# Side-chain swaps at a nanobody interface with an actinomycete nucleotidyltransferase

The site on this nucleotidyltransferase from Actinomycetes posed a mixed chemical problem. Its helices presented arginines, whose charged tips sit on long hydrocarbon stems, while its strands interspersed leucines with acidic residues. A nanobody had to accommodate both kinds of surface at once. All structures and outcomes described here were computed, and no affinity was measured.

Target sequence: MSTPPPTGLNPDGTIAREGSITHVPPAFAPLIQALRTHLPHTFGPRLHSAYLYGSIPRGTATPTVSDLDALALLRTPPTHEDHAQATTLMTELNAAFPAIDGGDILLEHTDQLLRPLTAQDGGFFVACLCTPLTGPDLATHLPGYRPTTLLARQTNGDLHRVLPRWHHALDRDRTDTDLTGLARRIGRRLVRTGFTLTMPTWGGWTSDLRLATDLFTHYHPEQADLMHLALRTATHPSPDPAPLHHLLNDLAPWLETTYTATHGRKTTP

Starting nanobody: QLQLVESGGGLVQAGGSMRLSCAASRNIIDFDLGWHRQAPGKQRELVAKIIDTVPEYADSVKGRFTISRDNTKNTVYLQMNSLKVEDTAVYYCAARKEGVNFAYWGQGTQVTVSS

Modelled complex:
Amino acid sequence: MSTPPPTGLNPDGTIAREGSITHVPPAFAPLIQALRTHLPHTFGPRLHSAYLYGSIPRGTATPTVSDLDALALLRTPPTHEDHAQATTLMTELNAAFPAIDGGDILLEHTDQLLRPLTAQDGGFFVACLCTPLTGPDLATHLPGYRPTTLLARQTNGDLHRVLPRWHHALDRDRTDTDLTGLARRIGRRLVRTGFTLTMPTWGGWTSDLRLATDLFTHYHPEQADLMHLALRTATHPSPDPAPLHHLLNDLAPWLETTYTATHGRKTTP
Amino acid sequence: QLQLVESGGGLVQAGGSMRLSCAASRNIIDFDLGWHRQAPGKQRELVAKIIDTVPEYADSVKGRFTISRDNTKNTVYLQMNSLKVEDTAVYYCAARKEGVNFAYWGQGTQVTVSS
């Protein structure tokens, strides 16, 4: 019937930043303190700022299961030595903190994120999906983001490039572990793309897959069963390829065509 | 943490050929892959990228360079033919995971084309 009122916005109508240091579950607090210490020690004056993203700053991380998802921005382009040091640090953190089961420390140059062409994708990620950990916040130099067609286009308008890759992946011999991972990725991407299809009309932002699915089905009830299949595939993935064939043959082509007609295709740098 | 390790660089005469390899430390099927290069005193530039099976090339290398991937070996390749002195640079392998706008980079391998 009626859609929920828009949420996920600041009072001025810009998308509110998700995540917070105050949401970090207690089991991860020692890891976060270690990261605050080790990143400046590792990169010295070249470190501009660091961030968490993913489940830890959202407060949804599960000890012993969840990854550490971190981003460090450097004042100069990352070198091969910087990437080697990030790998060493990640290895040390895995050994020291059993609360995490792997992770990544991503590196990028601050200037790369300030380019106008990347602002509606990588800039949005830093400004709205990353939680500041240490150093000055690059978001103060990025625009305020709103739930617009431009944002939808630049964040999820590349399904036409992704679909052939998913078909190729399903056509190969794959292990149960590989198929389970693929299922999770396909399901999550279809739910998020379905949400951003409706996002400018709904007028808010969410990364919650259940709310994203509910909003999509209000606007597109004809695809509700397939989008609920995408949600189940995202949240309870299995090695069974049959759901993936339904998603890729039925939901995804419709979604790609509709997305392109509604928002256009992502412009890549 | 994804690691990328380039190999195959070295010295080659103009007009010659060389093949670069980039070994990844884990499965690369969900990654866009590419090669970049940086000549002394210049900015790093894209040379080639491959999204699944679809290659794209910088104008300066079209028809001379070929990018390919072997997902079973977690390896990406750059075949460089008809090399010119202007191709002299450090060549970097890069990978970008879908949904994340940040790349992993290799250490680079030097390619030197002598006249």

Residues were numbered sequentially along each chain, not by an antibody convention. Each mutant was compared with the parent sequence, meaning the best design up to that point.

## Contacts with the helical arginines

The mutant combining Glu98 to Tyr and Asn101 to Gln, both in CDR3, was predicted to engage the target less strongly than the parent sequence did. Glu98 had formed a salt bridge with target Arg189 and rested against Val162, whereas Asn101 only grazed target Glu108, Asp121 and Gly122. The mutant could not be placed reliably on the target. Loss of the charge pair was a plausible cause, although the swaps were not separated.

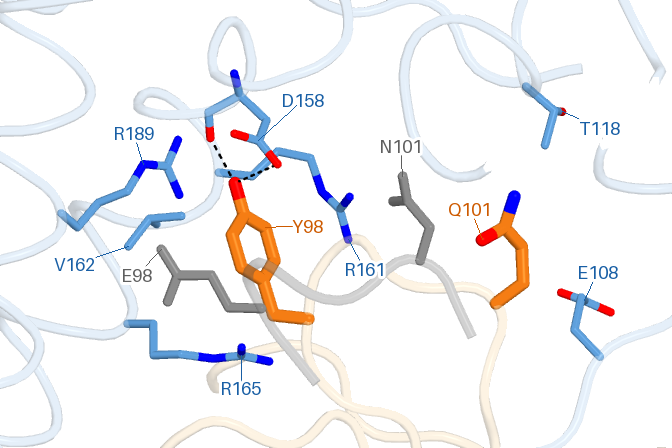
Glu98 to Tyr and Asn101 to Gln, with old side chains gray, new ones orange, and target residues including Glu108, Val162 and Arg189 blue. In every panel, a dashed line is a polar contact in that particular model; the discussion ignores those that don't recur across predictions.

Applied to the parent sequence, Asp30 to Trp in CDR1 with Ala103 to Lys in CDR3 disfavored predicted binding. Asp30 had lain against target Arg185 and paired with its charge, while Ala103 had scarcely reached target His83. No dependable model of the complex emerged. Tryptophan could not have kept the salt bridge, and lysine added positive charge against an arginine-rich site, so either swap may have contributed.

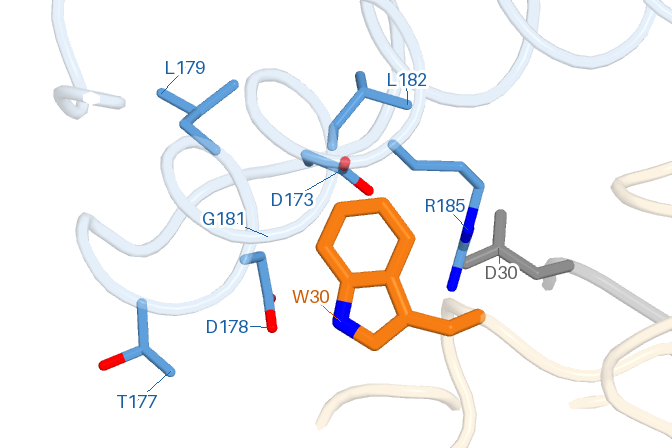
Asp30 to Trp, with target Thr177, Asp178, Leu182 and Arg185.

## CDR2 and the leucine-rich patch under CDR3

All told, the mutant with Asp52 to Phe and Phe102 to Trp was expected to bind more weakly. In CDR2, Asp52 had leaned on target Arg165. In CDR3, Phe102 had nestled among target Leu71, Leu106, Glu108, Leu113 and Phe125, a largely hydrophobic patch spanning strands and helices. The larger indole may have fitted poorly there, but the mutant's placement was uncertain and neither swap could be blamed alone.

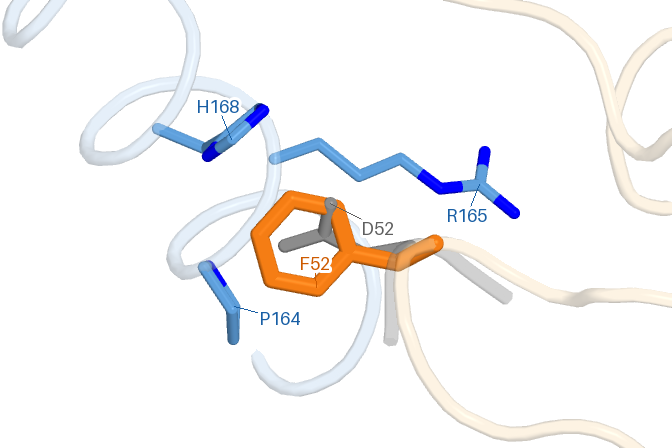
Asp52 to Phe, beside target Pro164, Arg165 and His168.

With Glu98 to Thr and Phe102 to Asn, the binder's modelled engagement fell below that of the parent sequence. These swaps removed both the carboxylate paired with target Arg189 and the ring covering the leucine-rich patch. Short, neutral, polar side chains seemed ill suited to either role, though no trustworthy structure was available to show their contacts.

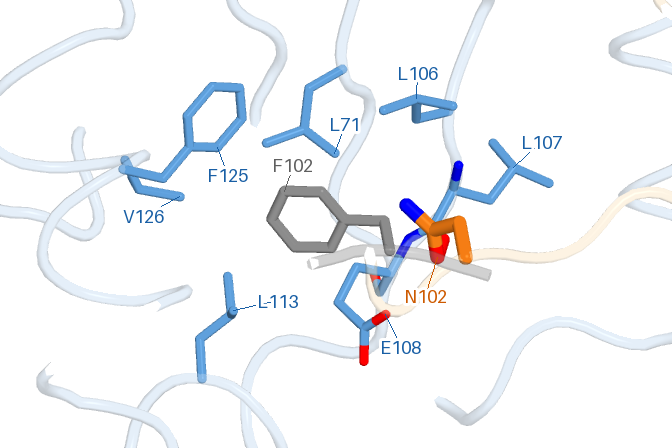
Phe102 to Asn, among target Leu71, Leu106, Leu113 and Phe125.

Introduced together, Ile29 to Leu and Asp52 to Ser were computed to be roughly neutral for binding, and neither was carried forward. In CDR1, Leu29 touched target Ala169 as isoleucine had. Ser52 kept the contact with target Arg165, added one with Pro164, and hydrogen-bonded to the backbone of both. An acid at position 52 therefore appeared dispensable in this arrangement, although the added contacts brought no net gain.

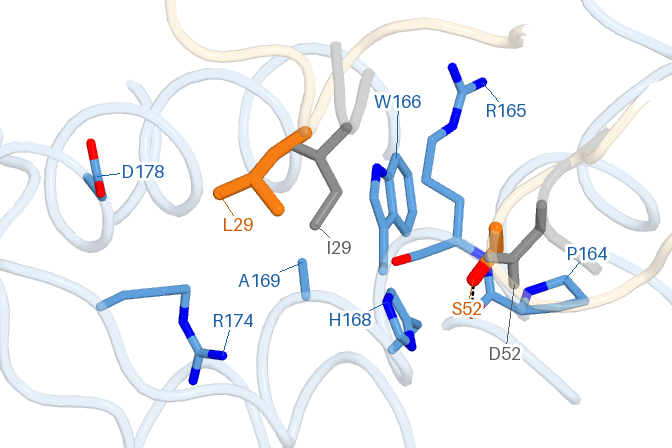
Asp52 to Ser and Ile29 to Leu, with target Pro164, Arg165 and Ala169.

Overall, the mutant carrying Ile51 to Glu and Phe102 to Met was predicted to bind more weakly. Ile51, in CDR2, had made only glancing contact with target Arg161 and Arg165, and the mutant's bound geometry was unresolved. An acid near those arginines was chemically reasonable, but flexible methionine may have been a poor substitute for a flat ring on the hydrophobic patch. Their separate effects remained unknown.

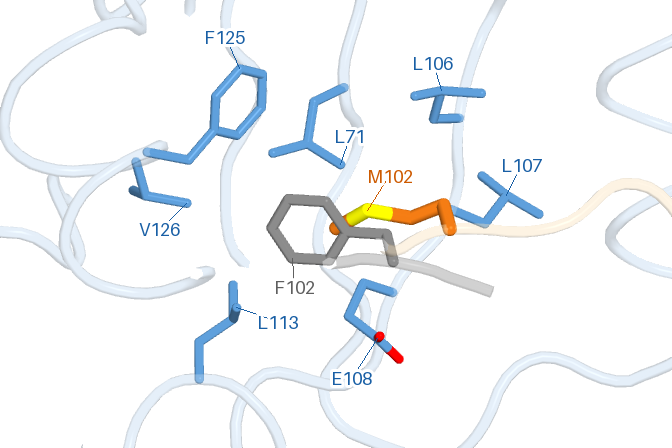
Phe102 to Met, among target Leu71, Leu106, Leu113 and Phe125.

The single mutant Phe102 to Leu was modelled as engaging the target less strongly than the parent sequence did. It yielded no reliable complex, but it isolated the position. Because leucine is also nonpolar, the result suggested that the target's leucines and Phe125 called for the size or shape of the phenyl ring as well as hydrophobicity.

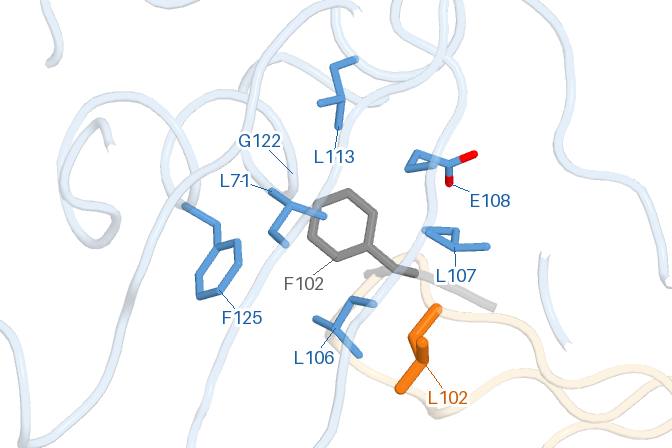
Phe102 to Leu, with target Leu71, Leu106, Leu113 and Phe125.

On its own, Phe102 to Lys disfavored computed binding and left the binder's placement in doubt. Lysine might in principle have paired with target Glu108, but putting a charge among the surrounding leucines, with the ring gone, probably cost more. The starting nanobody remained the parent sequence.

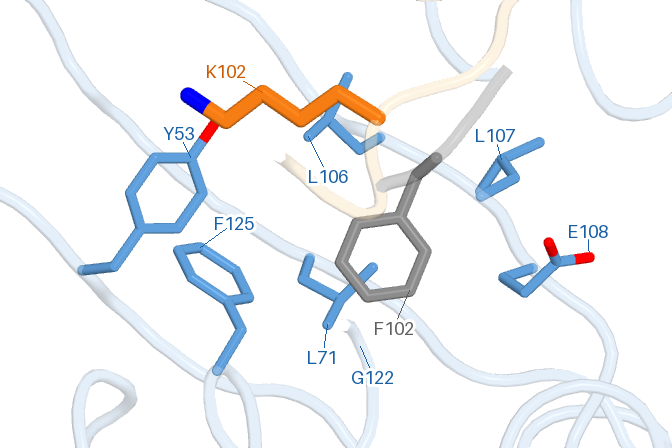
Phe102 to Lys, laid onto the earlier design's pose, with target Leu71, Leu106, Glu108 and Phe125.

## CDR2 and CDR3 against the helices

Taken as a whole, the mutant with Val54 to Tyr and Asn101 to Pro was predicted to bind more strongly, and it became the parent sequence. Val54 had lacked a consistent partner, whereas Tyr54 lay against target Arg165 and His168, whose planar groups suit an aromatic ring. Pro101 replaced asparagine's marginal contacts with packing against target Gly122 and Phe125, and may also have stiffened CDR3.

The binder also shifted on the target. Its framework Gln1 lost a backbone hydrogen bond to target Asp104 but settled against that residue and Ile105, and binder Tyr104 gained packing against Asp104. The benefit could not be assigned to either swap alone.

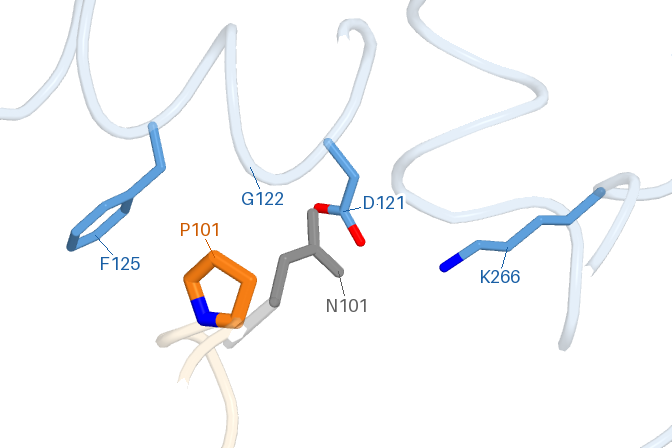
Asn101 to Pro, beside target Asp121, Gly122 and Phe125.

The Gly99 to Tyr and Pro101 to Ile mutant was expected to engage the target far less strongly than its parent did. Gly99 had just brushed target Phe125, where Pro101 also sat, and no credible bound structure was obtained for the mutant. Glycine permits unusual backbone angles and proline restricts them, so replacing both with bulky residues may have distorted CDR3.

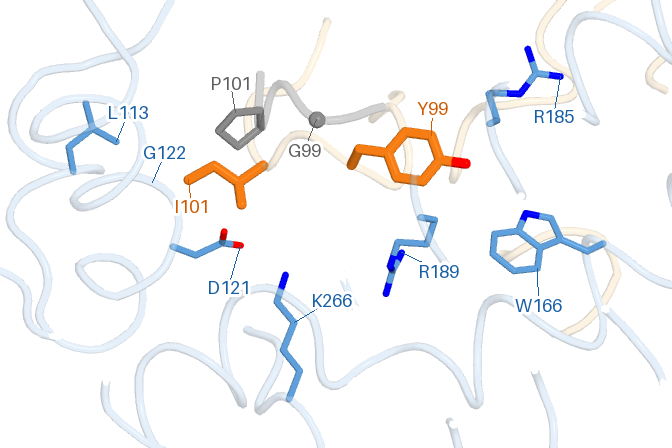
Pro101 to Ile and Gly99 to Tyr, with target Asp121, Gly122, Trp166 and Arg189.

Applied to the parent sequence, Ile51 to Val with Asp52 to Glu favored predicted binding, and both swaps were kept. In the shifted complex, Ile51 had rested on target Arg165 and Asp52 had formed a salt bridge with target Arg185. Val51 and Glu52 preserved these interactions, and Glu52 also reached target Leu182, while framework Trp105 lost contact with target His83. Glutamate's extra methylene plausibly added packing without sacrificing the charge pair, though it was not tested alone.

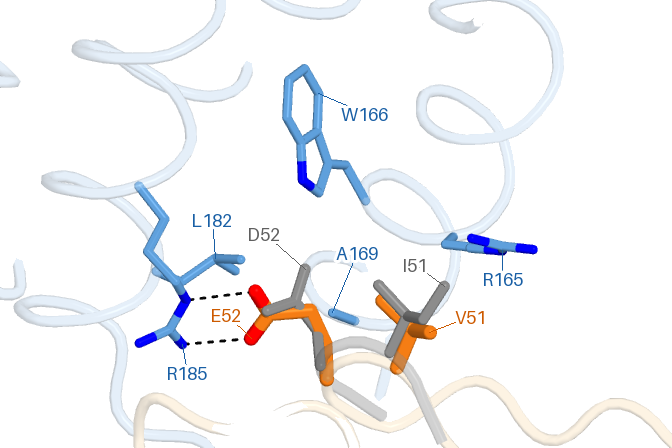
Asp52 to Glu and Ile51 to Val, with target Arg165, Leu182 and Arg185.

## The base of CDR3 and the neighboring loop contacts

All told, the Tyr104 to His mutant was computed to bind far more strongly, and it became the parent sequence. Binder Tyr104 had contacted target Asp104 and Leu106, with a hydrogen bond to the aspartate. His104 retained the packing without that bond. Over in CDR1, Ile29 gained contact with target Thr177 and a backbone hydrogen bond to Arg185, and Asp30 gained a salt bridge with target Arg184. The local contacts did not explain the gain; the smaller ring may have let the whole binder seat better.

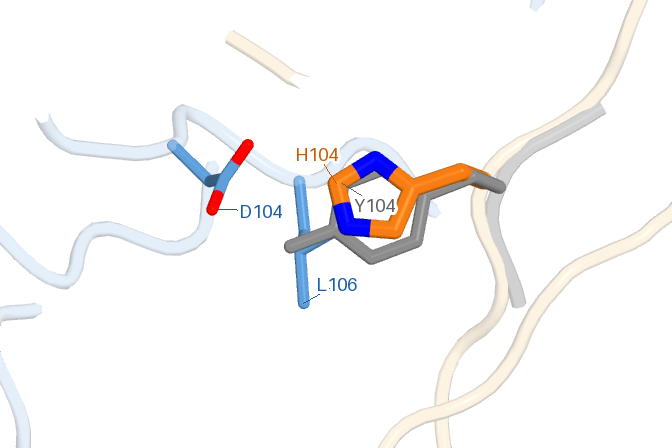
Binder Tyr104 to His, beside target Asp104 and Leu106.

The Thr53 to Gln mutant was predicted to engage the target about as strongly as the parent sequence did, so threonine stayed. In CDR2, Thr53 had hydrogen-bonded to target His168 and the backbone of Ala169, while touching Ala169 and Arg172. Gln53 kept the Arg172 contact and bonded to His168 through its own backbone. The recently gained CDR1 contacts disappeared without evident penalty, which cautioned against crediting them for the effect of His104.

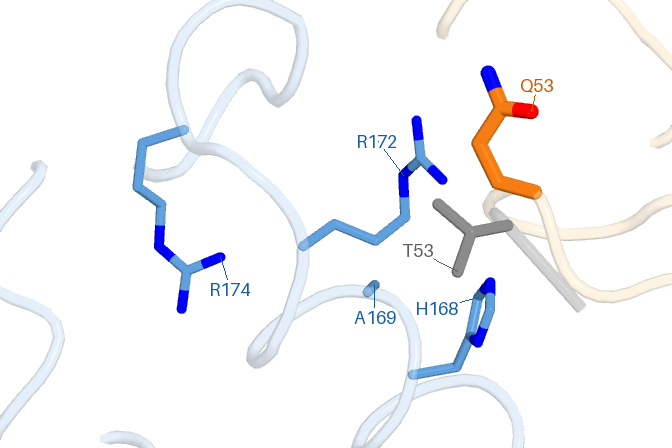
Thr53 to Gln, with target His168, Ala169, Arg172 and Arg174.

In the same parent, Ala103 to Gly disfavored modelled binding. Both residues barely reached target Leu106. Binder Phe102 gained contact with target Gly122, but Ile29 lost its backbone hydrogen bond to target Arg185, and Thr53 lost its bond and packing with target Ala169. With so little direct contact, alanine may have mattered by restraining the CDR3 backbone.

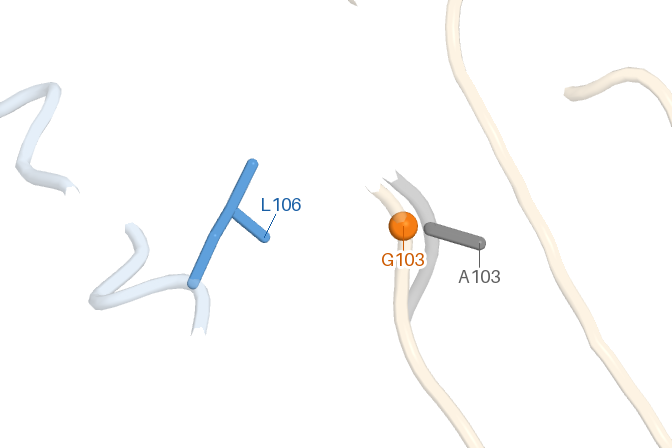
Binder Ala103 to Gly, beside target Leu106.

On balance, the mutant with Tyr54 to Arg and Pro101 to Leu was expected to bind far more weakly. Tyr54 had covered target Pro164, Arg165 and His168, whereas Arg54 found no stable partner, perhaps because Arg165 repelled it. Leu101 still touched target Phe125 but no longer Gly122. The binder moved, and CDR1 gave up the contacts that had arrived with His104. Instead, Ile29 lay against target Arg174, and Asp30 formed a salt bridge with that arginine while leaning on Arg185. Either swap could have driven the decline.

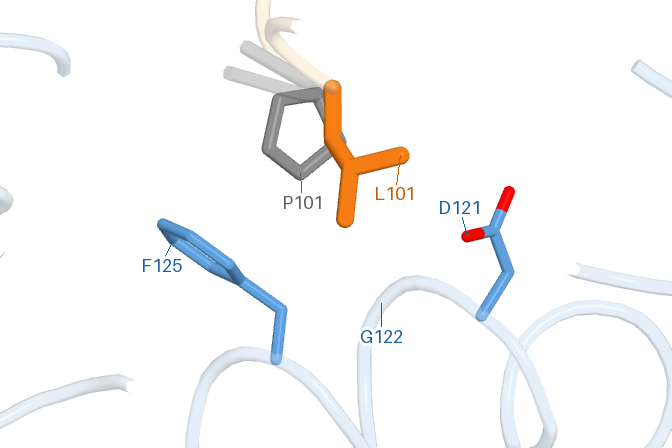
Pro101 to Leu, with target Asp121, Gly122 and Phe125.

## The assembled interface

The best design overall carried Ile51 to Val, Asp52 to Glu, Val54 to Tyr, Asn101 to Pro and Tyr104 to His. Its predicted binding was far stronger than that of the starting nanobody, and its interface was modelled with confidence.

Final nanobody: QLQLVESGGGLVQAGGSMRLSCAASRNIIDFDLGWHRQAPGKQRELVAKIVETYPEYADSVKGRFTISRDNTKNTVYLQMNSLKVEDTAVYYCAARKEGVPFAHWGQGTQVTVSS

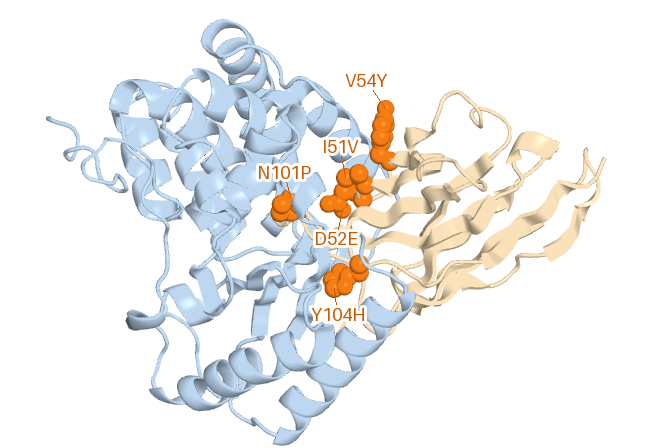
The whole final complex, with the target pale blue, the binder pale orange, and side chains that differ from the start as orange spheres.

In CDR3, the predictions favored phenylalanine at 102 on the leucine-rich patch, alanine over glycine at 103, and histidine over tyrosine at 104 against target Asp104 and Leu106. They also favored proline at 101 together with an aromatic tyrosine at 54, and valine at 51 together with the longer acid, glutamate, at 52, although these were supported only as pairs. In the preferred model, binder Asp30, Glu52 and Glu56 met the target's arginines, while framework Gln1 hydrogen-bonded to the backbone of a target strand.

The predictions argued against replacing Phe102, since every mutant lacking it fared worse. With less certainty, because the swaps came in pairs, they also discouraged removing the acids at 30 and 98, putting bulky residues at 99 and 101, and placing a positive charge at 54.